Mutations in an antibody Fv directed at a bacterial reactive intermediate/imine deaminase

The antibody covers a patch of a bacterial reactive intermediate/imine deaminase made up of an alanine-rich helix, the residues that follow it, neighbouring strands and the C-terminal tail. Small side chains leave much of the helix backbone accessible, and charged residues lie around it.

Target sequence: MSHHRETVTAVGAPEAAGPYSHAVQAGGLIFLSGQTPVDPETRKLVEGDIGARTRRCLDNLGIVAAAAGATLEHDAVRCGIYVTDIATFKDVNAAYGCYFGDTPPARSTIGVASLPLGADIEIDAILAVPER

Starting Fv: VH: EVQLVQSGAEVKKPGESLKISCKGSGYDFTGYFLGWVRQMPGKGLEWMGDIYPKLSVSYYSEKFKVQVTISADKSISTAYLQWSSLKASDTAMYYCARRGRGRRSPFAYWGQGTLVTVSS VL: DIVMTQTPLSLSVTPGQPASISCRSSQSVVSTNGRTYLHWYLQKPGQSPQLLIYEASNRLEGVPDRFSGSGSGTDFTLKISRVEAEDVGVYYCMQTRNRQSTFGQGTKVEIK

Here is the predicted structure of the unmutated complex.
């Protein structure tokens, strides 16, 4: 059994701000690093409500998915959602739900004490390598 | 059925700009990578780049990276290949083609091609 | 970039006889998931290219079973067990292993 891994760097996504890759592919899965709602052009957290920040996280994950040769909306099998205020759950769900439609990936949503850069939301994902 | 319909043949002079188009139908246009392939007269196929329309993310062959712009307008399911200043060496057939699921898929669907002729 | 080299560049075949086309990559086109990202196309005279074989050996639906692909790592072969008149054209291999997709230079198949 092969023990191969392949790192992914996504031009156009927020730069990795530490010792991690945007994604790593191993076997039939692609593991995406968590994304805060940083605008890759301004390098600042986007303004607006939690729905806008949720969409920015998902768009950042989408850019990484594309760099890995996949798409977030078709290939995600699991997402983790991390928020500093679990009371925002309903608004996060509304934005998140629009992204995935009728067949969403598996998910955890967890309240955490804090997130990098003072963000109020971070999202990660696991994708399946696209079938032909 | 998946269809890719390209804009018509072009006859241009060196130095002119050009934007050719590829309209996709019969599938979710934003969810698939779409690429451009050049074929110079009597020559082989050359991959120029891809676009992922949902996020407007383009990937270029190193050869073509500074020579063309690949874009899309997802509201009308149309991708574009664009030159700011054509050269005689740009004379070629240009195909758009759609990949299967993901960018590592081959081109399963092809447009009819757009012939671009650049001459004085 | 992964360079794809096809041999021969031109091939004349008596109708009904087999044909074999080789494609060699400068690097492995097999990814960490074990999948082989090598594909074959046919461009008939005056037509757009069409996909024949994906992932080294899988025929696209509707492609006749006289076409078969094989190989691994860096060495791949497309075989036509019995060449027919409609098989005339230029055959291309293509790799999609990395961000820089690349085609082979093509193999022209003619009937003698």
């Amino acid at each position: 059994m092969s023990h191969h891994r392949e790192t992914v760097t996504a031009v156009g996504a927020p730069e990795a701000a530490g010792p991690y890759s945007h994604a790593v592919q191993a076997g039939g899965l692609i593991f995406l690093s968590g994304q805060t709602p940083v605008d890759p052009e301004t390098r600042k957290l986007v303004e607006g409500d939690i729905g806008a920040r949720t969409r920015r996280c998902l768009d950042n994950l989408g850019i990484v998915a594309a760099a890995a040769g996949a798409t977030l909306e078709h290939d995600a099998v699991r997402c983790g959602i991390y928020v500093t205020d679990i009371a925002t759950f309903k608004d996060v769900n509304a934005a998140y739900g629009c992204y995935f439609g009728d067949t969403p990936p598996a998910r955890s949503t967890i309240g955490v004490a804090s997130l990098p850069l003072g963000a109020d939301i971070e999202i990660d994902a696991i994708l399946a390598v696209p079938e032909r | 059925e998946v269809q890719l319909v390209q804009s018509g043949a072009e006859v241009k002079k060196p130095g002119e700009s050009l934007k050719i188009s590829c309209k996709g139908s019969g599938y979710d246009f934003t969810g698939y990578f779409l690429g451009w392939v050049r074929q110079m007269p009597g020559k082989g196929l050359e991959w120029m780049g891809d676009i992922y329309p949902k996020l407007s993310v383009s990937y270029y062959s190193e050869k073509f990276k500074v020579q063309v712009t690949i874009s899309a307008d997802k509201s009308i399911s149309t991708a574009y290949l664009q030159w700011s200043s054509l050269k005689a060496s740009d004379t070629a057939m240009y195909y758009c083609a759609r990949r299967g699921r993901g960018r590592r898929s081959p081109f399963a669907y092809w447009g009819q091609g757009t012939l671009v002729t650049v001459s004085s | 970039d992964i360079v794809m080299t096809q041999t021969p560049l031109s091939l004349s075949v008596t109708p009904g006889q087999p044909a074999s086309i080789s494609c060699r990559s400068s690097q492995s086109v097999v990814s960490t998931n074990g999948r082989t990202y090598l594909h074959w196309y046919l461009q008939k005279p005056g037509q757009s290219p069409q996909l024949l074989i994906y992932e080294a050996s899988n025929r696209l639906e509707g492609v006749p079973d006289r076409f078969s692909g094989s190989g691994s790592g860096t060495d791949f072969t497309l075989k036509i067990s019995r060449v027919e008149a409609e098989d005339v054209g230029v055959y291309y291999c293509m790799q999609t292993r990395n961000r820089q997709s690349t085609f082979g230079q093509g193999t022209k198949v003619e009937i003698k």

All structures and outcomes are computed, so each change in binding is a prediction rather than a measurement. Numbering is sequential along each chain and follows no antibody scheme. Each variant is made from, and compared with, the best design so far, called the reference.

1. Light-chain N33→R lowers predicted affinity. The asparagine, in CDR-L1, lies against target G27, whereas the variant cannot be placed reliably on the target. A long, charged side chain may fit poorly so close to the target backbone.

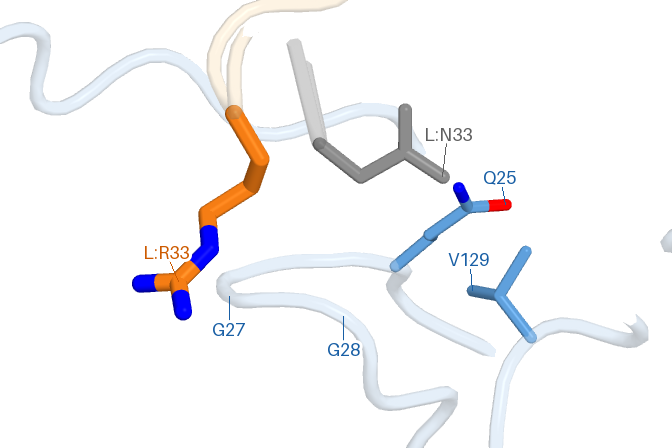
Light-chain N33→R beside target G27 and V129, with the old side chain gray, the new one orange and target residues blue. Dashes in these pictures mark polar contacts in a single prediction; some don't hold up in repeat predictions, and the text doesn't count them.

2. With heavy-chain S105→G, predicted affinity falls. This CDR-H3 serine only grazes target E131, yet no dependable complex is modelled without it. So marginal a contact does not explain the loss; glycine may make the loop too flexible.

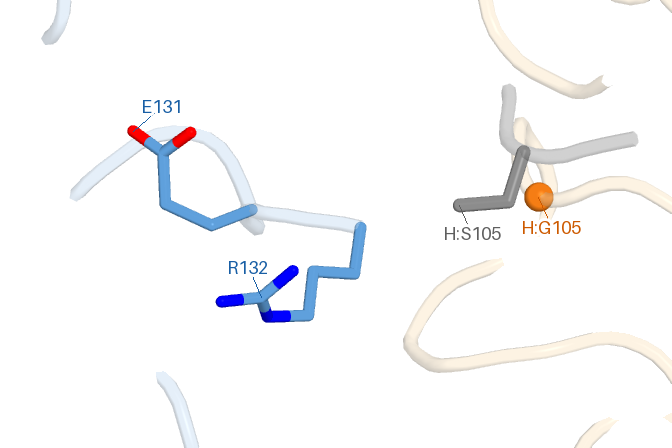
Heavy-chain S105→G near target E131 and R132.

3. The pair heavy-chain Y52→S/R103→S reduces predicted affinity. In the reference, the CDR-H2 tyrosine rests on target T71 and hydrogen-bonds to E73, while the CDR-H3 arginine bonds to the backbone of target A67 and G69. The variant's binding mode is uncertain. Serine is probably too short to replace either side chain, but the two effects cannot be separated.

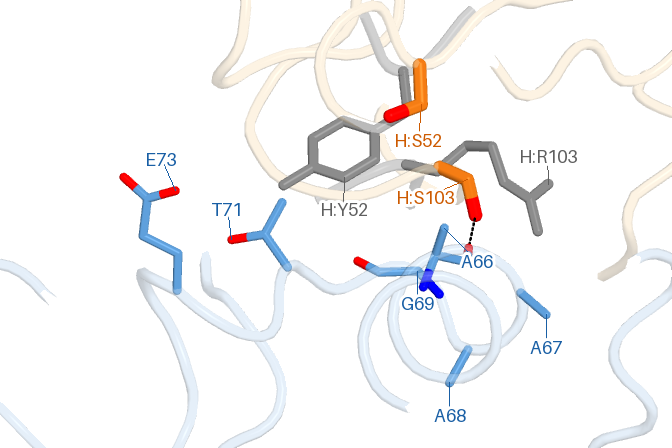
Heavy-chain Y52→S/R103→S with target A67, G69, T71 and E73.

4. Heavy-chain R104→H raises predicted affinity greatly and becomes the reference. The CDR-H3 arginine forms a salt bridge with target E6 and a hydrogen bond with Q25; histidine gives up both and merely brushes A68 and G69. Elsewhere, light-chain R99 gains packing and a backbone hydrogen bond at target A67, and light-chain T32 loses contact with target R5 and E6. These exchanges do not readily explain so large a gain. Possibly a smaller, mostly neutral residue fits better among the antibody's many nearby arginines.

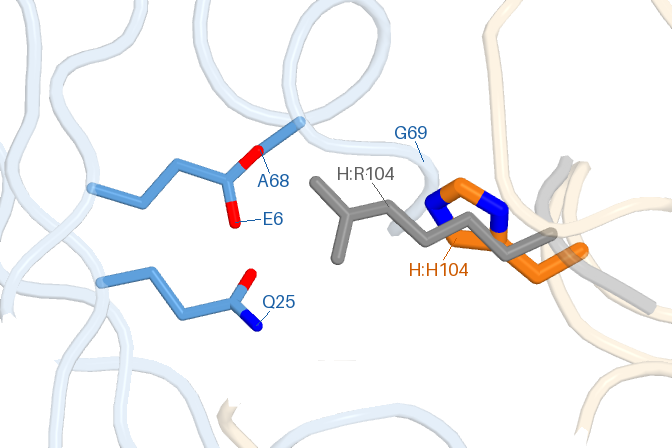
Heavy-chain R104→H with target E6, Q25, A68 and G69.

5. Heavy-chain A108→E leaves predicted affinity about level, and the reference stands. Where the CDR-H3 alanine makes no lasting contact, glutamate forms a salt bridge with target R132. Heavy-chain R103 gains a bond to the backbone of target A66, but light-chain R99 loses its hold on target A67. These changes may cancel, or the ion pair may only repay the cost of shedding water.

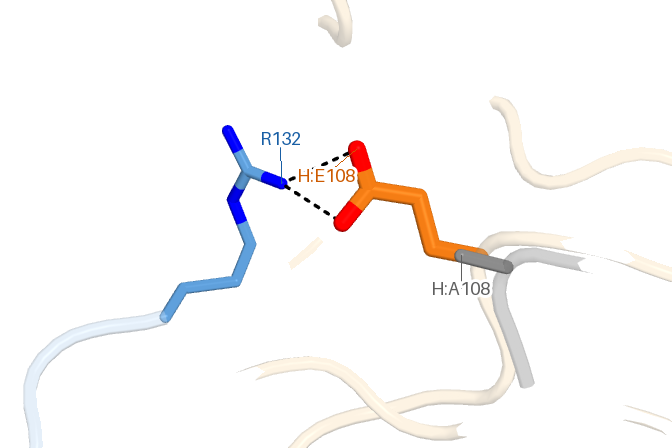
Heavy-chain A108→E beside target R132.

6. After heavy-chain R103→I, predicted affinity falls steeply. The arginine lies on target G69 and hydrogen-bonds to the backbone there and at A67; with isoleucine, no credible complex emerges. The end of a helix exposes carbonyl oxygens, which probably suit a long, positive donor far better than a branched hydrocarbon.

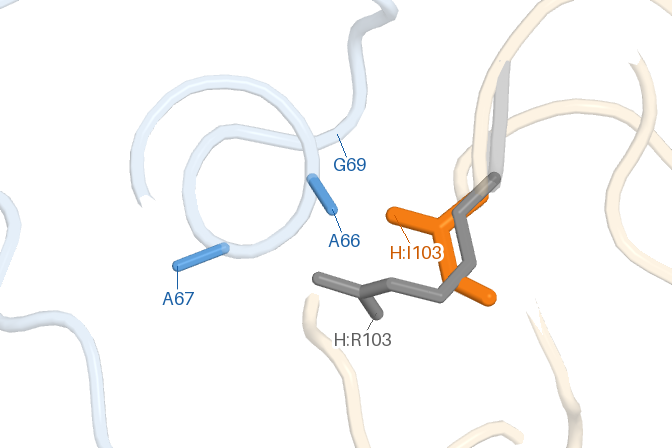
Heavy-chain R103→I with target A66, A67 and G69.

7. Heavy-chain A108→E/light-chain S31→R brings a rise in predicted affinity, and both mutations are carried forward. The glutamate again pairs with target R132. In CDR-L1, a serine that scarcely reaches target Q25 becomes an arginine that hydrogen-bonds to it and forms a salt bridge with E6, engaging the partners released in variant 4. Light-chain T32 gains packing on target H3, R5 and A26, while light-chain R99 again leaves target A67. Since the glutamate alone makes little difference, the gain appears to need the arginine, either by itself or in combination.

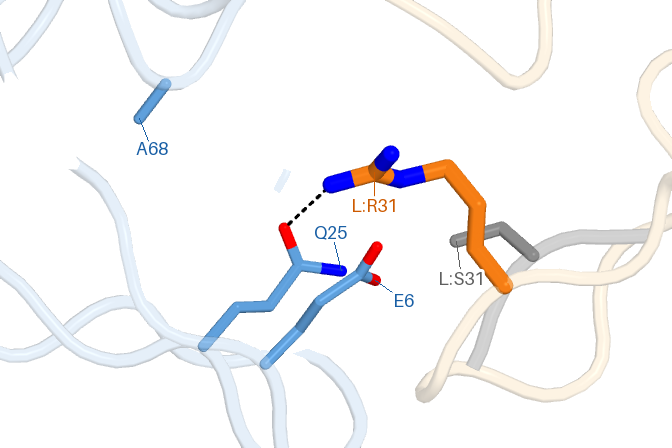
Light-chain S31→R with target E6, Q25 and A68.

8. With heavy-chain Y59→F, predicted affinity rises, giving a new reference. The CDR-H2 ring still covers target A66 and A67, although its hydrogen bonds to their backbone disappear with the hydroxyl. Heavy-chain H104 gains a bond to the backbone of target A68. The packing seems to be what matters here, and the hydroxyl may cost more to bury than its bonds return.

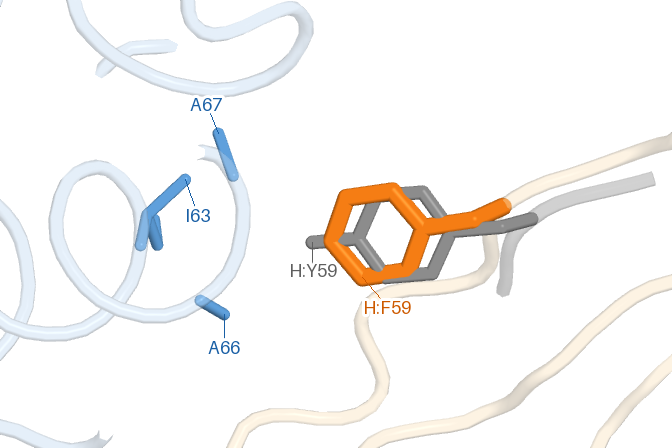
Heavy-chain Y59→F with target I63, A66 and A67.

9. Heavy-chain V57→F lowers predicted affinity. The CDR-H2 valine touches target I63, and phenylalanine keeps that contact while extending to V11. However, heavy-chain R101 loses its hydrogen bond to target H74, suggesting that the added bulk shifts the fit elsewhere.

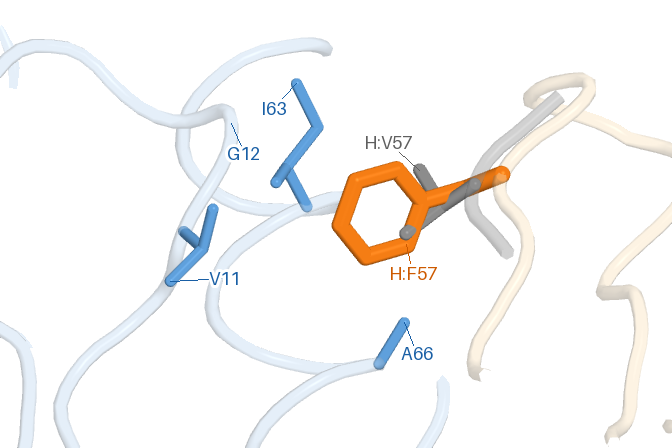
Heavy-chain V57→F near target V11 and I63.

10. For heavy-chain F59→V/R101→K, the fall in predicted affinity is large. In the reference, the ring covers target A66 and A67, and the CDR-H3 arginine bonds to target H74 while lying against it and P130. The variant has no well-defined placement. Valine offers less surface and lysine lacks the flat guanidinium group, so either or both could be responsible.

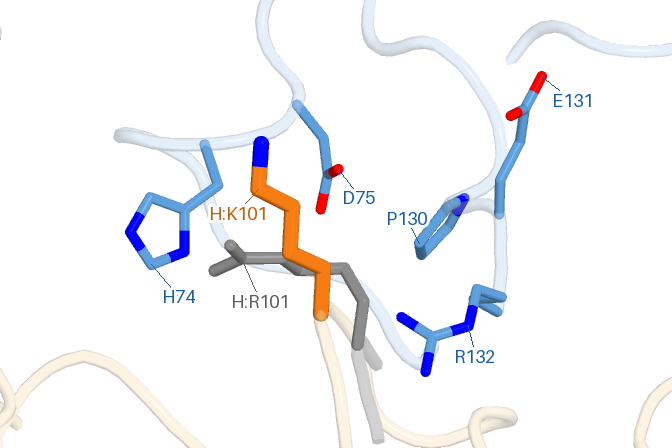
Heavy-chain R101→K with target H74, D75 and P130.

11. Light-chain R31→K makes little difference to predicted affinity and is not adopted. Lysine preserves the salt bridge with target E6 but not the hydrogen bond to Q25. A positive charge within reach of the glutamate therefore seems to be the useful feature.

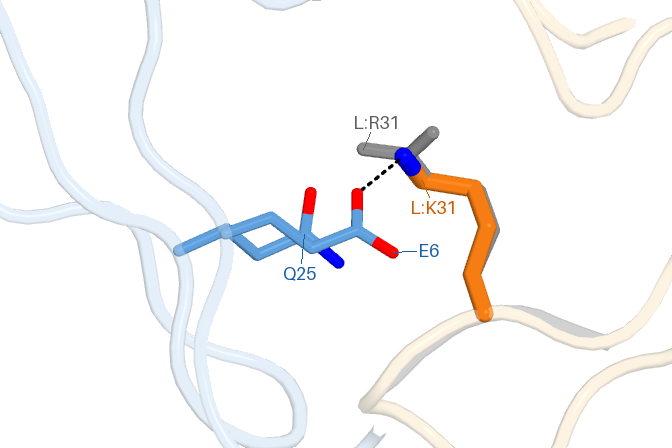
Light-chain R31→K beside target E6 and Q25.

12. Under light-chain T32→Q/R97→N, predicted affinity declines. The threonine nestles among target H4, R5, E6, A26 and G27, bonding to Q25 and the G27 backbone; glutamine retains only the packing on H4 and R5. In CDR-L3, asparagine forfeits the arginine's salt bridge with target E6. The bonds from heavy-chain H104 to target A68 and from light-chain N33 to target G27 also vanish. Both mutated sites lose contacts, so neither can be singled out.

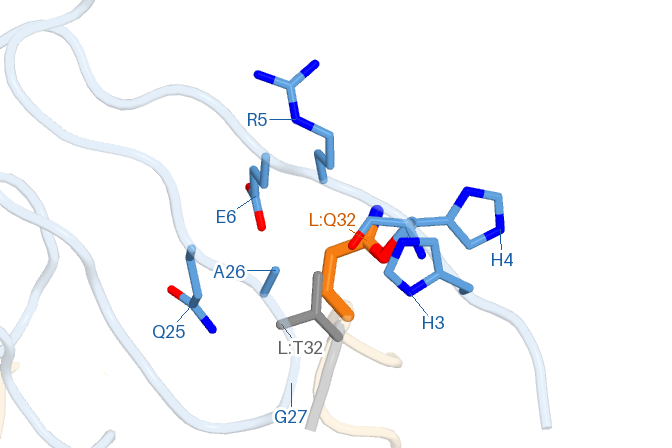
Light-chain T32→Q among target H4, R5, E6, Q25 and G27.

13. Light-chain N33→S leaves predicted affinity essentially unchanged, and asparagine is retained. Both residues bond to target G27 backbone to backbone, which requires no particular side chain. Together with variant 1, this suggests that the position accepts small polar residues more readily than a long, charged one.

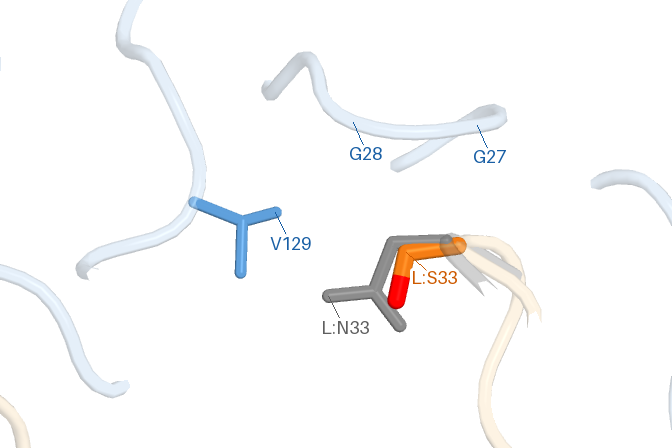
Light-chain N33→S with target G27, G28 and V129.

14. Heavy-chain R101→M causes predicted affinity to fall. Methionine still lies against target H74 and exchanges contact with P130 for E131 and R132, but the hydrogen bond to H74 is gone. Nonpolar packing apparently cannot replace a charged donor in a region bordered by target D75 and E131.

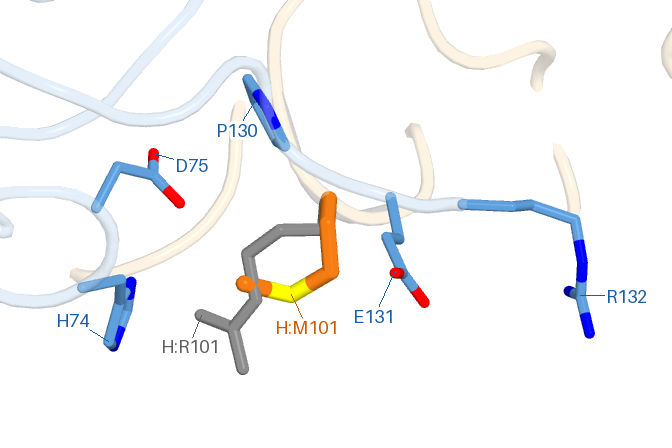
Heavy-chain R101→M with target H74, P130, E131 and R132.

15. With heavy-chain F59→P, predicted affinity drops sharply. The ring that covers target A66 and A67 is removed, and the complex can no longer be modelled with confidence. Proline presumably cannot span the same surface and may also distort the CDR-H2 backbone.

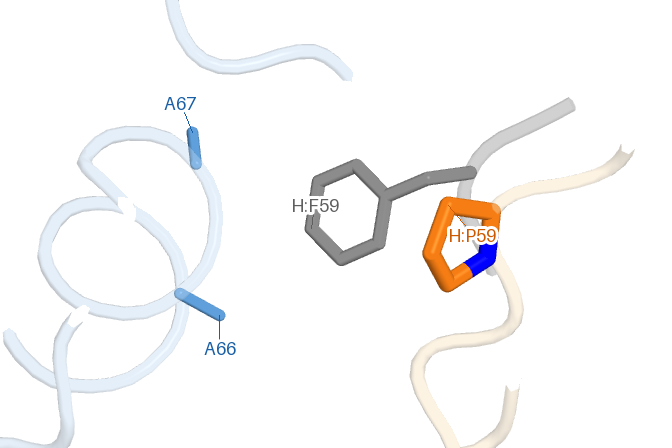
Heavy-chain F59→P beside target A66 and A67.

16. Heavy-chain L55→D produces a large fall in predicted affinity. The CDR-H2 leucine sits on target G62 and I63, whereas the aspartate variant finds no convincing position. Burying a carboxylate on this nonpolar patch is probably costly, and nearby target D59 may repel it.

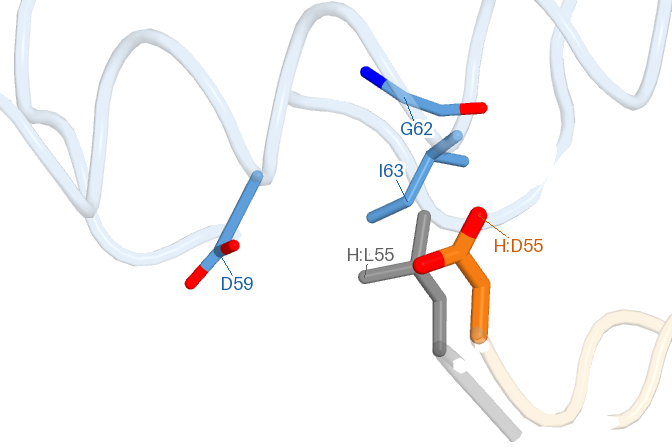
Heavy-chain L55→D with target D59, G62 and I63.

17. Heavy-chain F33→L lowers predicted affinity severely. The CDR-H1 phenylalanine presses on target A66, and with leucine the bound arrangement is unresolved. Because leucine is also hydrophobic, the ring's size and flatness are likely to matter, perhaps also in supporting neighbouring loops.

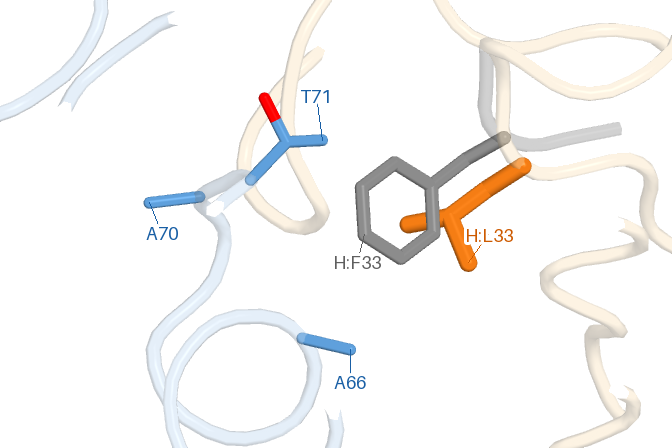
Heavy-chain F33→L with target A66, A70 and T71.

The best design overall is variant 8, which carries heavy-chain Y59→F/R104→H/A108→E and light-chain S31→R. Its interface is modelled with confidence, and its predicted affinity is far above that of the starting Fv.

Final Fv: VH: EVQLVQSGAEVKKPGESLKISCKGSGYDFTGYFLGWVRQMPGKGLEWMGDIYPKLSVSFYSEKFKVQVTISADKSISTAYLQWSSLKASDTAMYYCARRGRGRHSPFEYWGQGTLVTVSS VL: DIVMTQTPLSLSVTPGQPASISCRSSQSVVRTNGRTYLHWYLQKPGQSPQLLIYEASNRLEGVPDRFSGSGSGTDFTLKISRVEAEDVGVYYCMQTRNRQSTFGQGTKVEIK

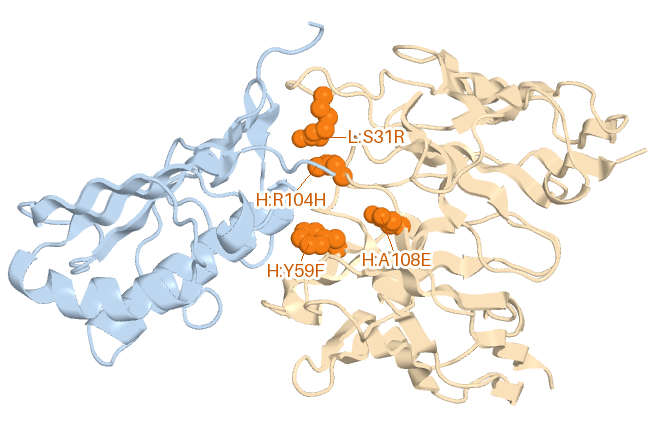
The final complex, with the target pale blue, the antibody pale orange and side chains that differ from the start as orange spheres.

Against this target, the predictions favor a closely fitted nonpolar surface over the helix from G62 to A67: phenylalanine at heavy-chain 33 and 59, leucine at 55 and a compact valine at 57. Beyond the helix they favor arginine at heavy-chain 103 for the exposed backbone and at heavy-chain 101 for target H74, but histidine over arginine at heavy-chain 104. Target E6 is well served by a long positive side chain at light-chain 31, while light-chain 33 can be asparagine or serine. Heavy-chain Y52 and light-chain T32 and R97 appear worth keeping, although they are changed only in pairs, and heavy-chain E108 shows no benefit alone. The changes to avoid are charge, proline or ring loss over the helix, nonpolar replacements at heavy-chain 101 and 103, glycine at heavy-chain 105, and extra bulk at heavy-chain 57 or light-chain 33.